Student: What is the starting design, and how does it sit on its target?

The target is the Tse2 ADP-ribosyltransferase toxin domain-containing protein from Caballeronia choica: MSDKTKVDLFRSIHKTTPGFEHGPIVDDKAVIGVLYPDFEIRDLGRGKTRAADVETFTGDGGVKMVRTGGGTSLFDKAFALPGGTKFWYCFKIPTDTIIPDSLKVRFTDKNERFKANHYQIEVKTGTMSVDAMKGALDNMARNAIVRLVELGDIKPSVLVH

The starting design is an 86-residue minibinder: QIRETLTKEEAKELIDFYYDNEGDDVALLEKLKSKIPEFADMDDDDLYDVLEEALVKLFDATDDEKFKKAIEMFFLEYAEYLKENQ

Backbone model:
Amino acid sequence: MSDKTKVDLFRSIHKTTPGFEHGPIVDDKAVIGVLYPDFEIRDLGRGKTRAADVETFTGDGGVKMVRTGGGTSLFDKAFALPGGTKFWYCFKIPTDTIIPDSLKVRFTDKNERFKANHYQIEVKTGTMSVDAMKGALDNMARNAIVRLVELGDIKPSVLVH
Amino acid sequence: QIRETLTKEEAKELIDFYYDNEGDDVALLEKLKSKIPEFADMDDDDLYDVLEEALVKLFDATDDEKFKKAIEMFFLEYAEYLKENQ
Repeated sequence: MSDKTKVDLFRSIHKTTPGFEHGPIVDDKAVIGVLYPDFEIRDLGRGKTRAADVETFTGDGGVKMVRTGGGTSLFDKAFALPGGTKFWYCFKIPTDTIIPDSLKVRFTDKNERFKANHYQIEVKTGTMSVDAMKGALDNMARNAIVRLVELGDIKPSVLVH
Repeated sequence: QIRETLTKEEAKELIDFYYDNEGDDVALLEKLKSKIPEFADMDDDDLYDVLEEALVKLFDATDDEKFKKAIEMFFLEYAEYLKENQ
């Protein structure tokens, strides 16, 4: 019933990202947030900004909501971004990782400079709250960890509650 | 025959220029071409390959936190540029 990823996918985390300075550690702290898109415009400094990855709006009761159509960037190649292992961590989402029912993974385009296909983790349909999307994304990251242990890519000790 | 590397001092000058010019990629490539005549006819992808290699080497070689931070931010900004301009 639940959808699963069809290929190995990689989430790139810049080494300067707050909370990930020591890499995507597979305990609760490191897994939490690893799959979050930019929900708001991000100031990159030096007069540069980056648009939010998703559309948000205020719903009933002041609840912040996110609309389908944008999402978390993934590539099907590890360390596809410039500077490679020097400046990026990659969090692996292996093939057959369970995708939470509220989310989908969509192919968007081939990036010729990175020599990789680009995908997005999106709200599956309509809208959901930002907090619900964060929870679903954290569950997806934990599903990826379970798959990595099953494949022998990481040790079972990283599944300790 | 053809020069394909930058010295550390050249890399420092270029990353300082990039920082001082609000991360203007077009200005950076023009600065690179104007400063080093051997690169004037090189295509942009090859120029970026040369620059990336030099900045990685500078990052490893320098203890100056200003340059380390500038290089880290360069690679973040460059990745965003390439995603938008594929």

Tutor: Every structure and change in binding here is a computational prediction, not a measurement. Helix 4 makes most of the contacts. Its Ile71, Phe75, Ala79 and Leu82 lie along a surface formed by the target's Leu81, Pro82, Phe87, Trp88 and Phe114. Around this, the binder's Asp45, Asp60 and Glu80 form salt bridges with target Arg113, Lys86 and Arg50, respectively.

Student: What happens with Y19F/E52D?

Tutor: The modelled interface improves, and this design becomes the parent. In helix 1, Phe19 rests against target Arg46 as tyrosine did, so that contact needs no hydroxyl. In helix 3, Glu52 only grazed target Pro82 and Gly83, whereas the shorter Asp52 hydrogen-bonds to the Gly83 backbone. The binder's Tyr78 loses its hydrogen bond to target Arg113. Either replacement could account for the gain.

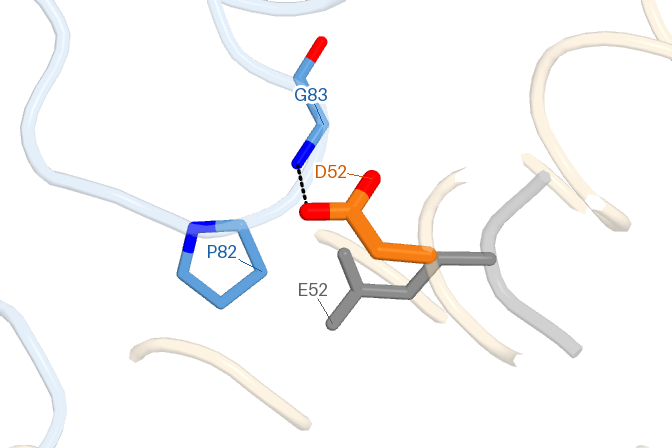
E52D beside target Pro82 and Gly83, with the old side chain gray, the new one orange and target residues blue. In every panel, a dashed line is a polar contact in that particular model; the text counts only contacts that most of the models share.

Student: And D52E/E72Q/K83E/Q86Y?

Tutor: The modelled interface improves greatly, making this the new parent. The restored Glu52 gives up the backbone bond, but now packs against target Pro82 and pairs with Arg113. In helix 4, Gln72 keeps glutamate's contacts with target His14, Thr16 and Phe87. Glu83 lies against target Phe75 and Phe114 as lysine did, and adds a hydrogen bond to Ser73. At the binder's tip, Tyr86 trades glutamine's hydrogen bond to target Asn111 for packing on Arg113. Swapping a lysine for an acid plausibly suits this basic surface, though the credit cannot be divided.

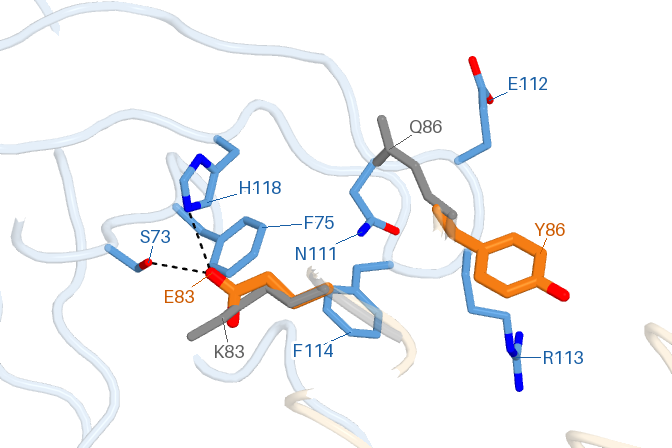
K83E and Q86Y, with target Ser73, Phe75, Asn111, Arg113 and Phe114.

Student: How does E77L/E83R fare?

Tutor: The modelled interface deteriorates, so the parent stays. Glu77 in helix 4 formed a salt bridge with target Arg42, while leucine merely brushes Leu44. Arg83 touches target Ser73 without the hydrogen bond, loses the aromatic packing and brings positive charge near Arg42. New contacts elsewhere apparently cannot make up for the lost acids.

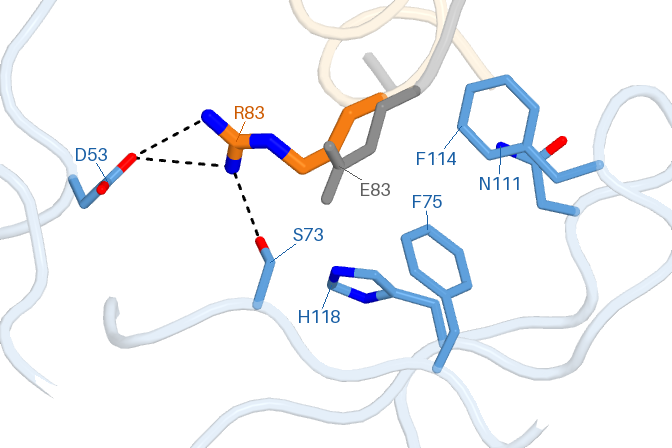
E83R, with target Ser73, Phe75, Phe114 and His118.

Student: What about Q72E/E80R?

Tutor: Here the modelled interface deteriorates sharply. The binder's position 72 makes the same contacts either way. Glu80 bridged target Arg42 and Arg50, despite sitting near Asp38. Arginine pairs with Asp38 but faces both target arginines. That repulsion is the likelier cause, although the replacements are not tested separately.

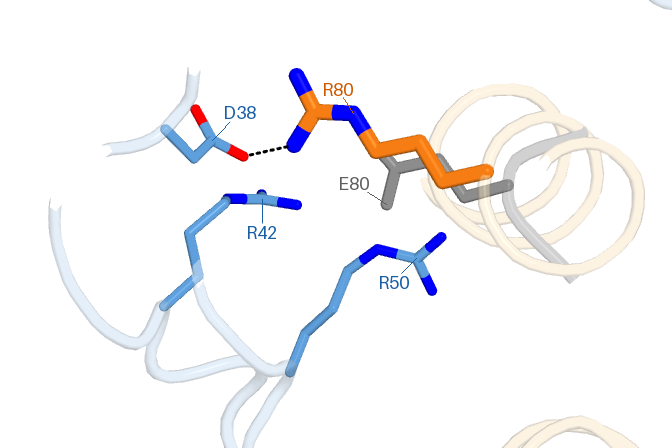
E80R among target Asp38, Arg42 and Arg50.

Student: What does V56A do?

Tutor: It improves the modelled interface and is carried forward in the parent. Alanine in helix 3 packs against target Lys86 just as valine did, so the contacts do not explain the gain. Alanine's greater liking for helices may contribute.

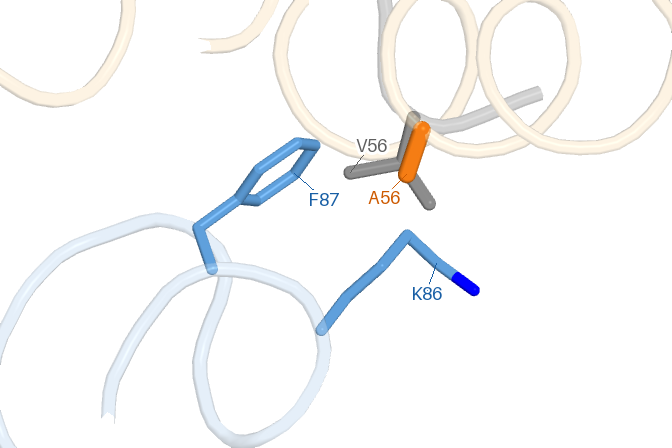
V56A next to target Lys86 and Phe87.

Student: And E52K/D60P/E83R/E84I?

Tutor: The modelled interface deteriorates badly, and the binder cannot be placed reliably. In the parent, Glu52, Asp60 and Glu84 pair with target Arg113, Lys86 and Arg50, while Glu83 hydrogen-bonds to target Ser73 and His118. All these acids go, positive charges arrive, and proline may disrupt helix 3. No single culprit can be identified.

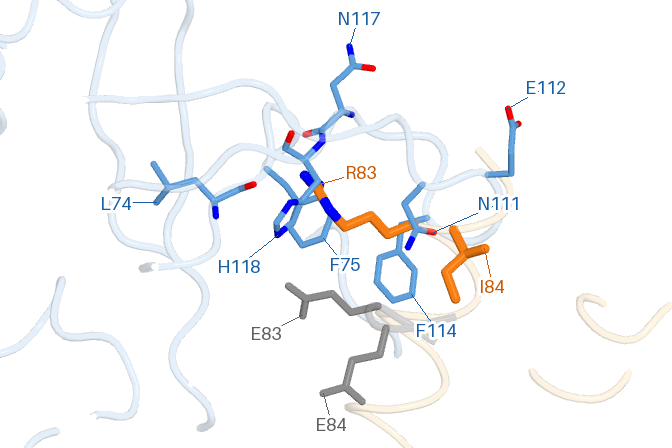
E83R and E84I laid onto the parent's pose, with target Phe75, Asn111, Phe114 and His118.

Student: How about Y78W?

Tutor: With tryptophan, the modelled interface deteriorates. Both rings pack from helix 4 against target Pro82, and the binder's Glu52 even gains a hydrogen bond to the backbone of target Gly83. The larger ring may fit less comfortably, but the contacts leave the reason open.

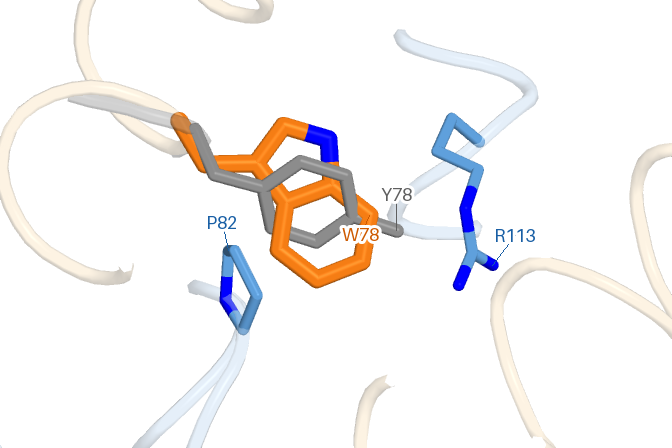
Y78W near target Pro82 and Arg113.

Student: What comes of L76Y?

Tutor: The modelled interface deteriorates. Leu76 in helix 4 nestles against target His14 and Trp88. Tyrosine keeps those contacts and hydrogen-bonds to Arg42, but the binder's Glu80 loses its salt bridge to that arginine. An added contact can come at a neighbor's expense.

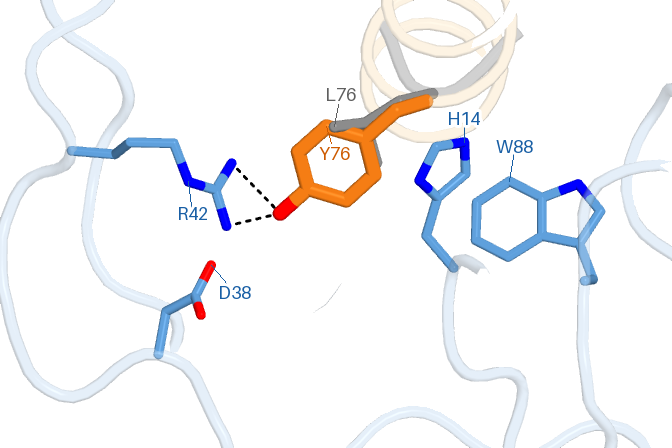
L76Y, with target His14, Asp38, Arg42 and Trp88.

Student: And L76Y/L82M?

Tutor: This pair also makes the modelled interface deteriorate from the parent. Tyr76 touches target Arg42, now without a hydrogen bond. Met82 keeps leucine's packing against target Arg113 and Phe114 but loses a backbone hydrogen bond to Asn111, while the binder's Tyr86 gains one to target Glu112. Since L76Y is unfavorable alone, methionine's share is unclear.

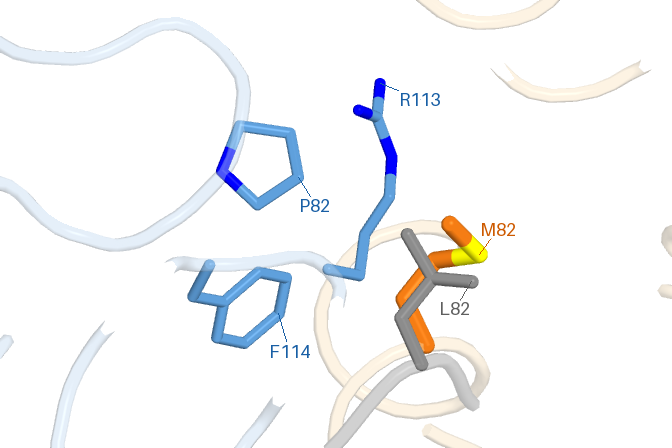
L82M, with target Pro82, Arg113 and Phe114.

Student: What about D24N/L76Y?

Tutor: The deterioration in the modelled interface is large. Tyr76 again hydrogen-bonds to target Arg42. The binder's position 24, in a loop, has no consistent target contact as either residue. Losing negative charge might matter, but the contacts do not explain why this fares worse than L76Y alone.

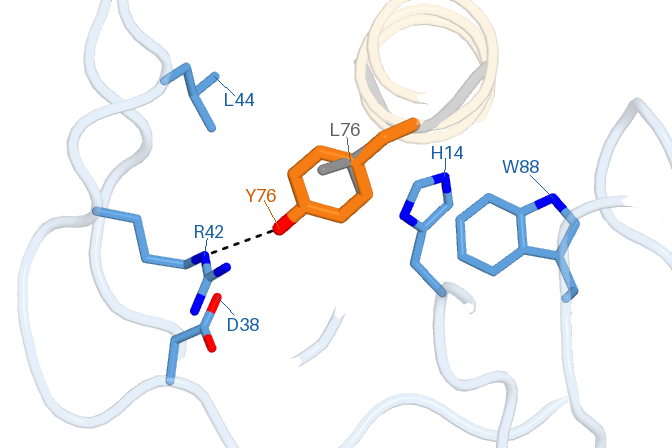
L76Y, with target His14, Arg42, Leu44 and Trp88.

Student: And M73K/L76Y?

Tutor: The modelled interface deteriorates steeply. Met73 in helix 4 scarcely reached target Thr16, whereas lysine hydrogen-bonds to the target's Leu44 backbone. Tyr76 bonds to target Arg42 once more. Positive charge near this arginine-rich stretch may cost more than the new bonds return.

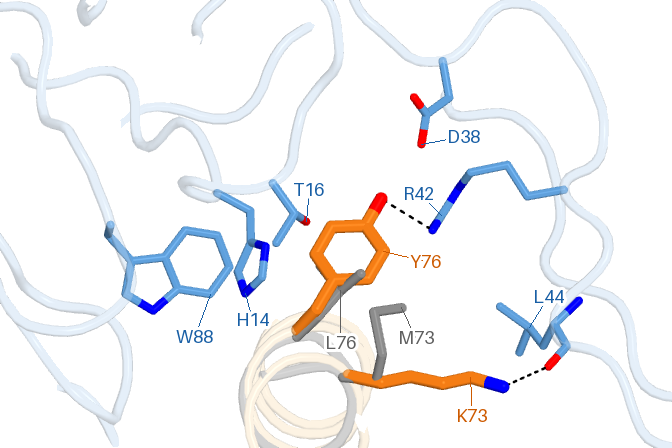
M73K and L76Y, with target His14, Thr16, Arg42, Leu44 and Trp88.

Student: How does F19Y/Y48D/L82G/E84W turn out?

Tutor: The modelled interface deteriorates severely, with no dependable pose. The replacements remove the side chains of Tyr48 in helix 3 and Leu82, both packed against target Arg113, along with Glu84's salt bridge to target Arg50. Glycine may also loosen helix 4. The restored Tyr19 seems a less likely cause, since it packed on target Arg46 in the starting design.

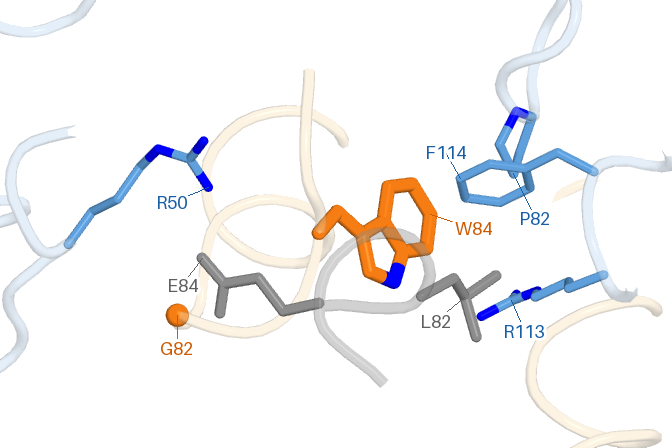
L82G and E84W, with target Arg50, Pro82, Arg113 and Phe114.

Student: What happens with E52A/E77V?

Tutor: Again the modelled interface deteriorates heavily, and the placement is uncertain. In the current parent, Glu52 pairs with target Arg113 and Glu77 with target Lys48. Neither alanine nor valine can form a salt bridge, which probably contributes.

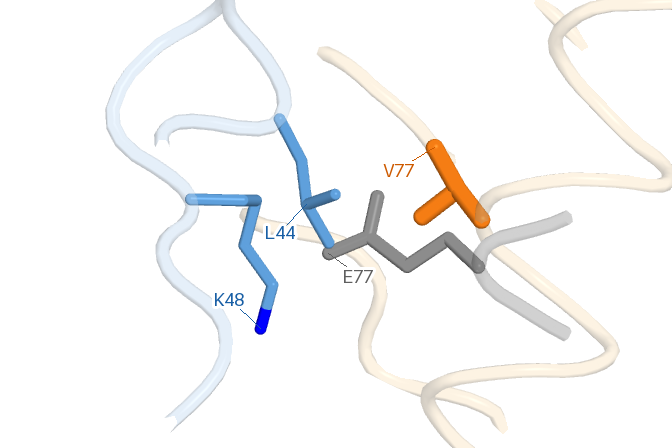
E77V beside target Leu44 and Lys48.

Student: And D60H/L82M/E83L/Y86N?

Tutor: The modelled interface deteriorates greatly, leaving no trustworthy arrangement. The binder gives up Asp60's charge opposite target Lys86, Glu83's hydrogen-bonding group beside target Ser73 and His118, and Tyr86's ring against target Arg113. Leu82 changes too, so the blame cannot be assigned.

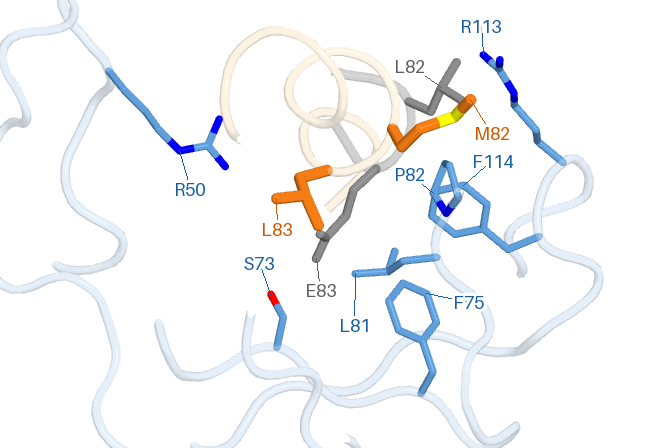
L82M and E83L, with target Ser73, Phe75, Arg113 and Phe114.

Student: What does I71R do?

Tutor: On its own, it makes the modelled interface deteriorate drastically, and no convincing pose emerges. Ile71 in helix 4 packs against target Phe87. A long, charged arginine probably suits that nonpolar contact poorly, especially with target Lys86 nearby.

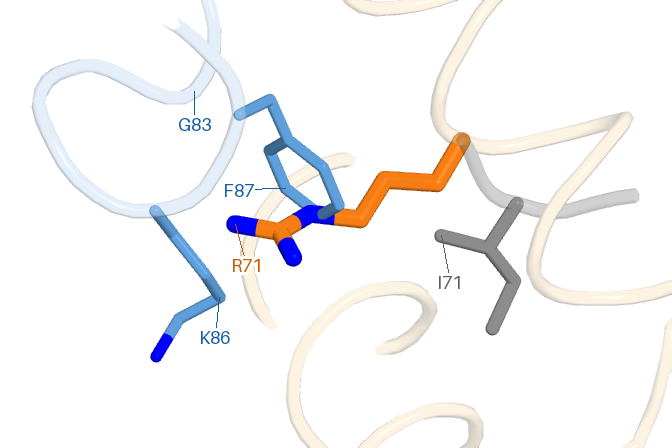
I71R laid onto the parent's pose, with target Gly83, Lys86 and Phe87.

Student: Which design comes out best overall?

Tutor: The parent carrying Y19F/V56A/E72Q/K83E/Q86Y, with Glu52 as it began. Its modelled interface is greatly improved over the start and is predicted with confidence.

Its sequence is: QIRETLTKEEAKELIDFYFDNEGDDVALLEKLKSKIPEFADMDDDDLYDVLEEALAKLFDATDDEKFKKAIQMFFLEYAEYLEENY

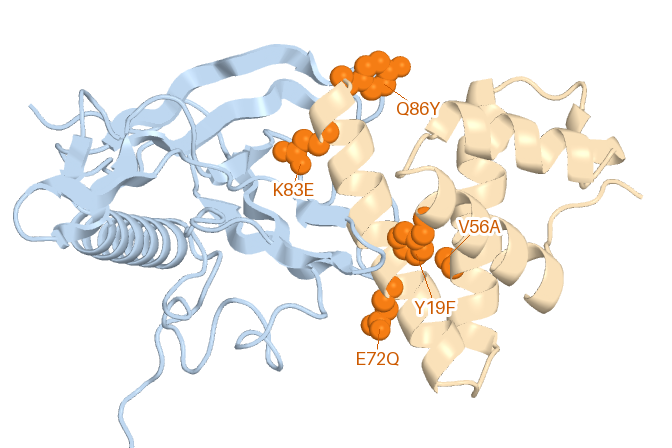
The final complex, with the target pale blue, the binder pale orange and side chains that differ from the start as orange spheres.

Student: So what does this target want from a binder?

Tutor: The predictions favor a nonpolar helical face ringed by acids. The binder's Ile71, Phe75, Leu76, Tyr78, Ala79 and Leu82 cover the target's Pro82, Phe87, Trp88 and Phe114. Single replacements support isoleucine over arginine at 71, leucine over tyrosine at 76, tyrosine over tryptophan at 78, and alanine over valine at 56.

Around that face, the binder's Glu52 meets target Arg113, Asp60 meets Lys86, Glu77 meets Lys48, Glu80 meets Arg42 and Arg50, Glu84 meets Arg50, and Glu83 meets Ser73 and His118. Aromatic rings at binder positions 19, 48 and 86 rest against target arginines. The evidence for these comes from contacts and combined replacements, so it is less certain for any one position.

The predictions argue against removing those acids, adding positive charge along helix 4, or enlarging side chains that already pack, even when a new hydrogen bond appears.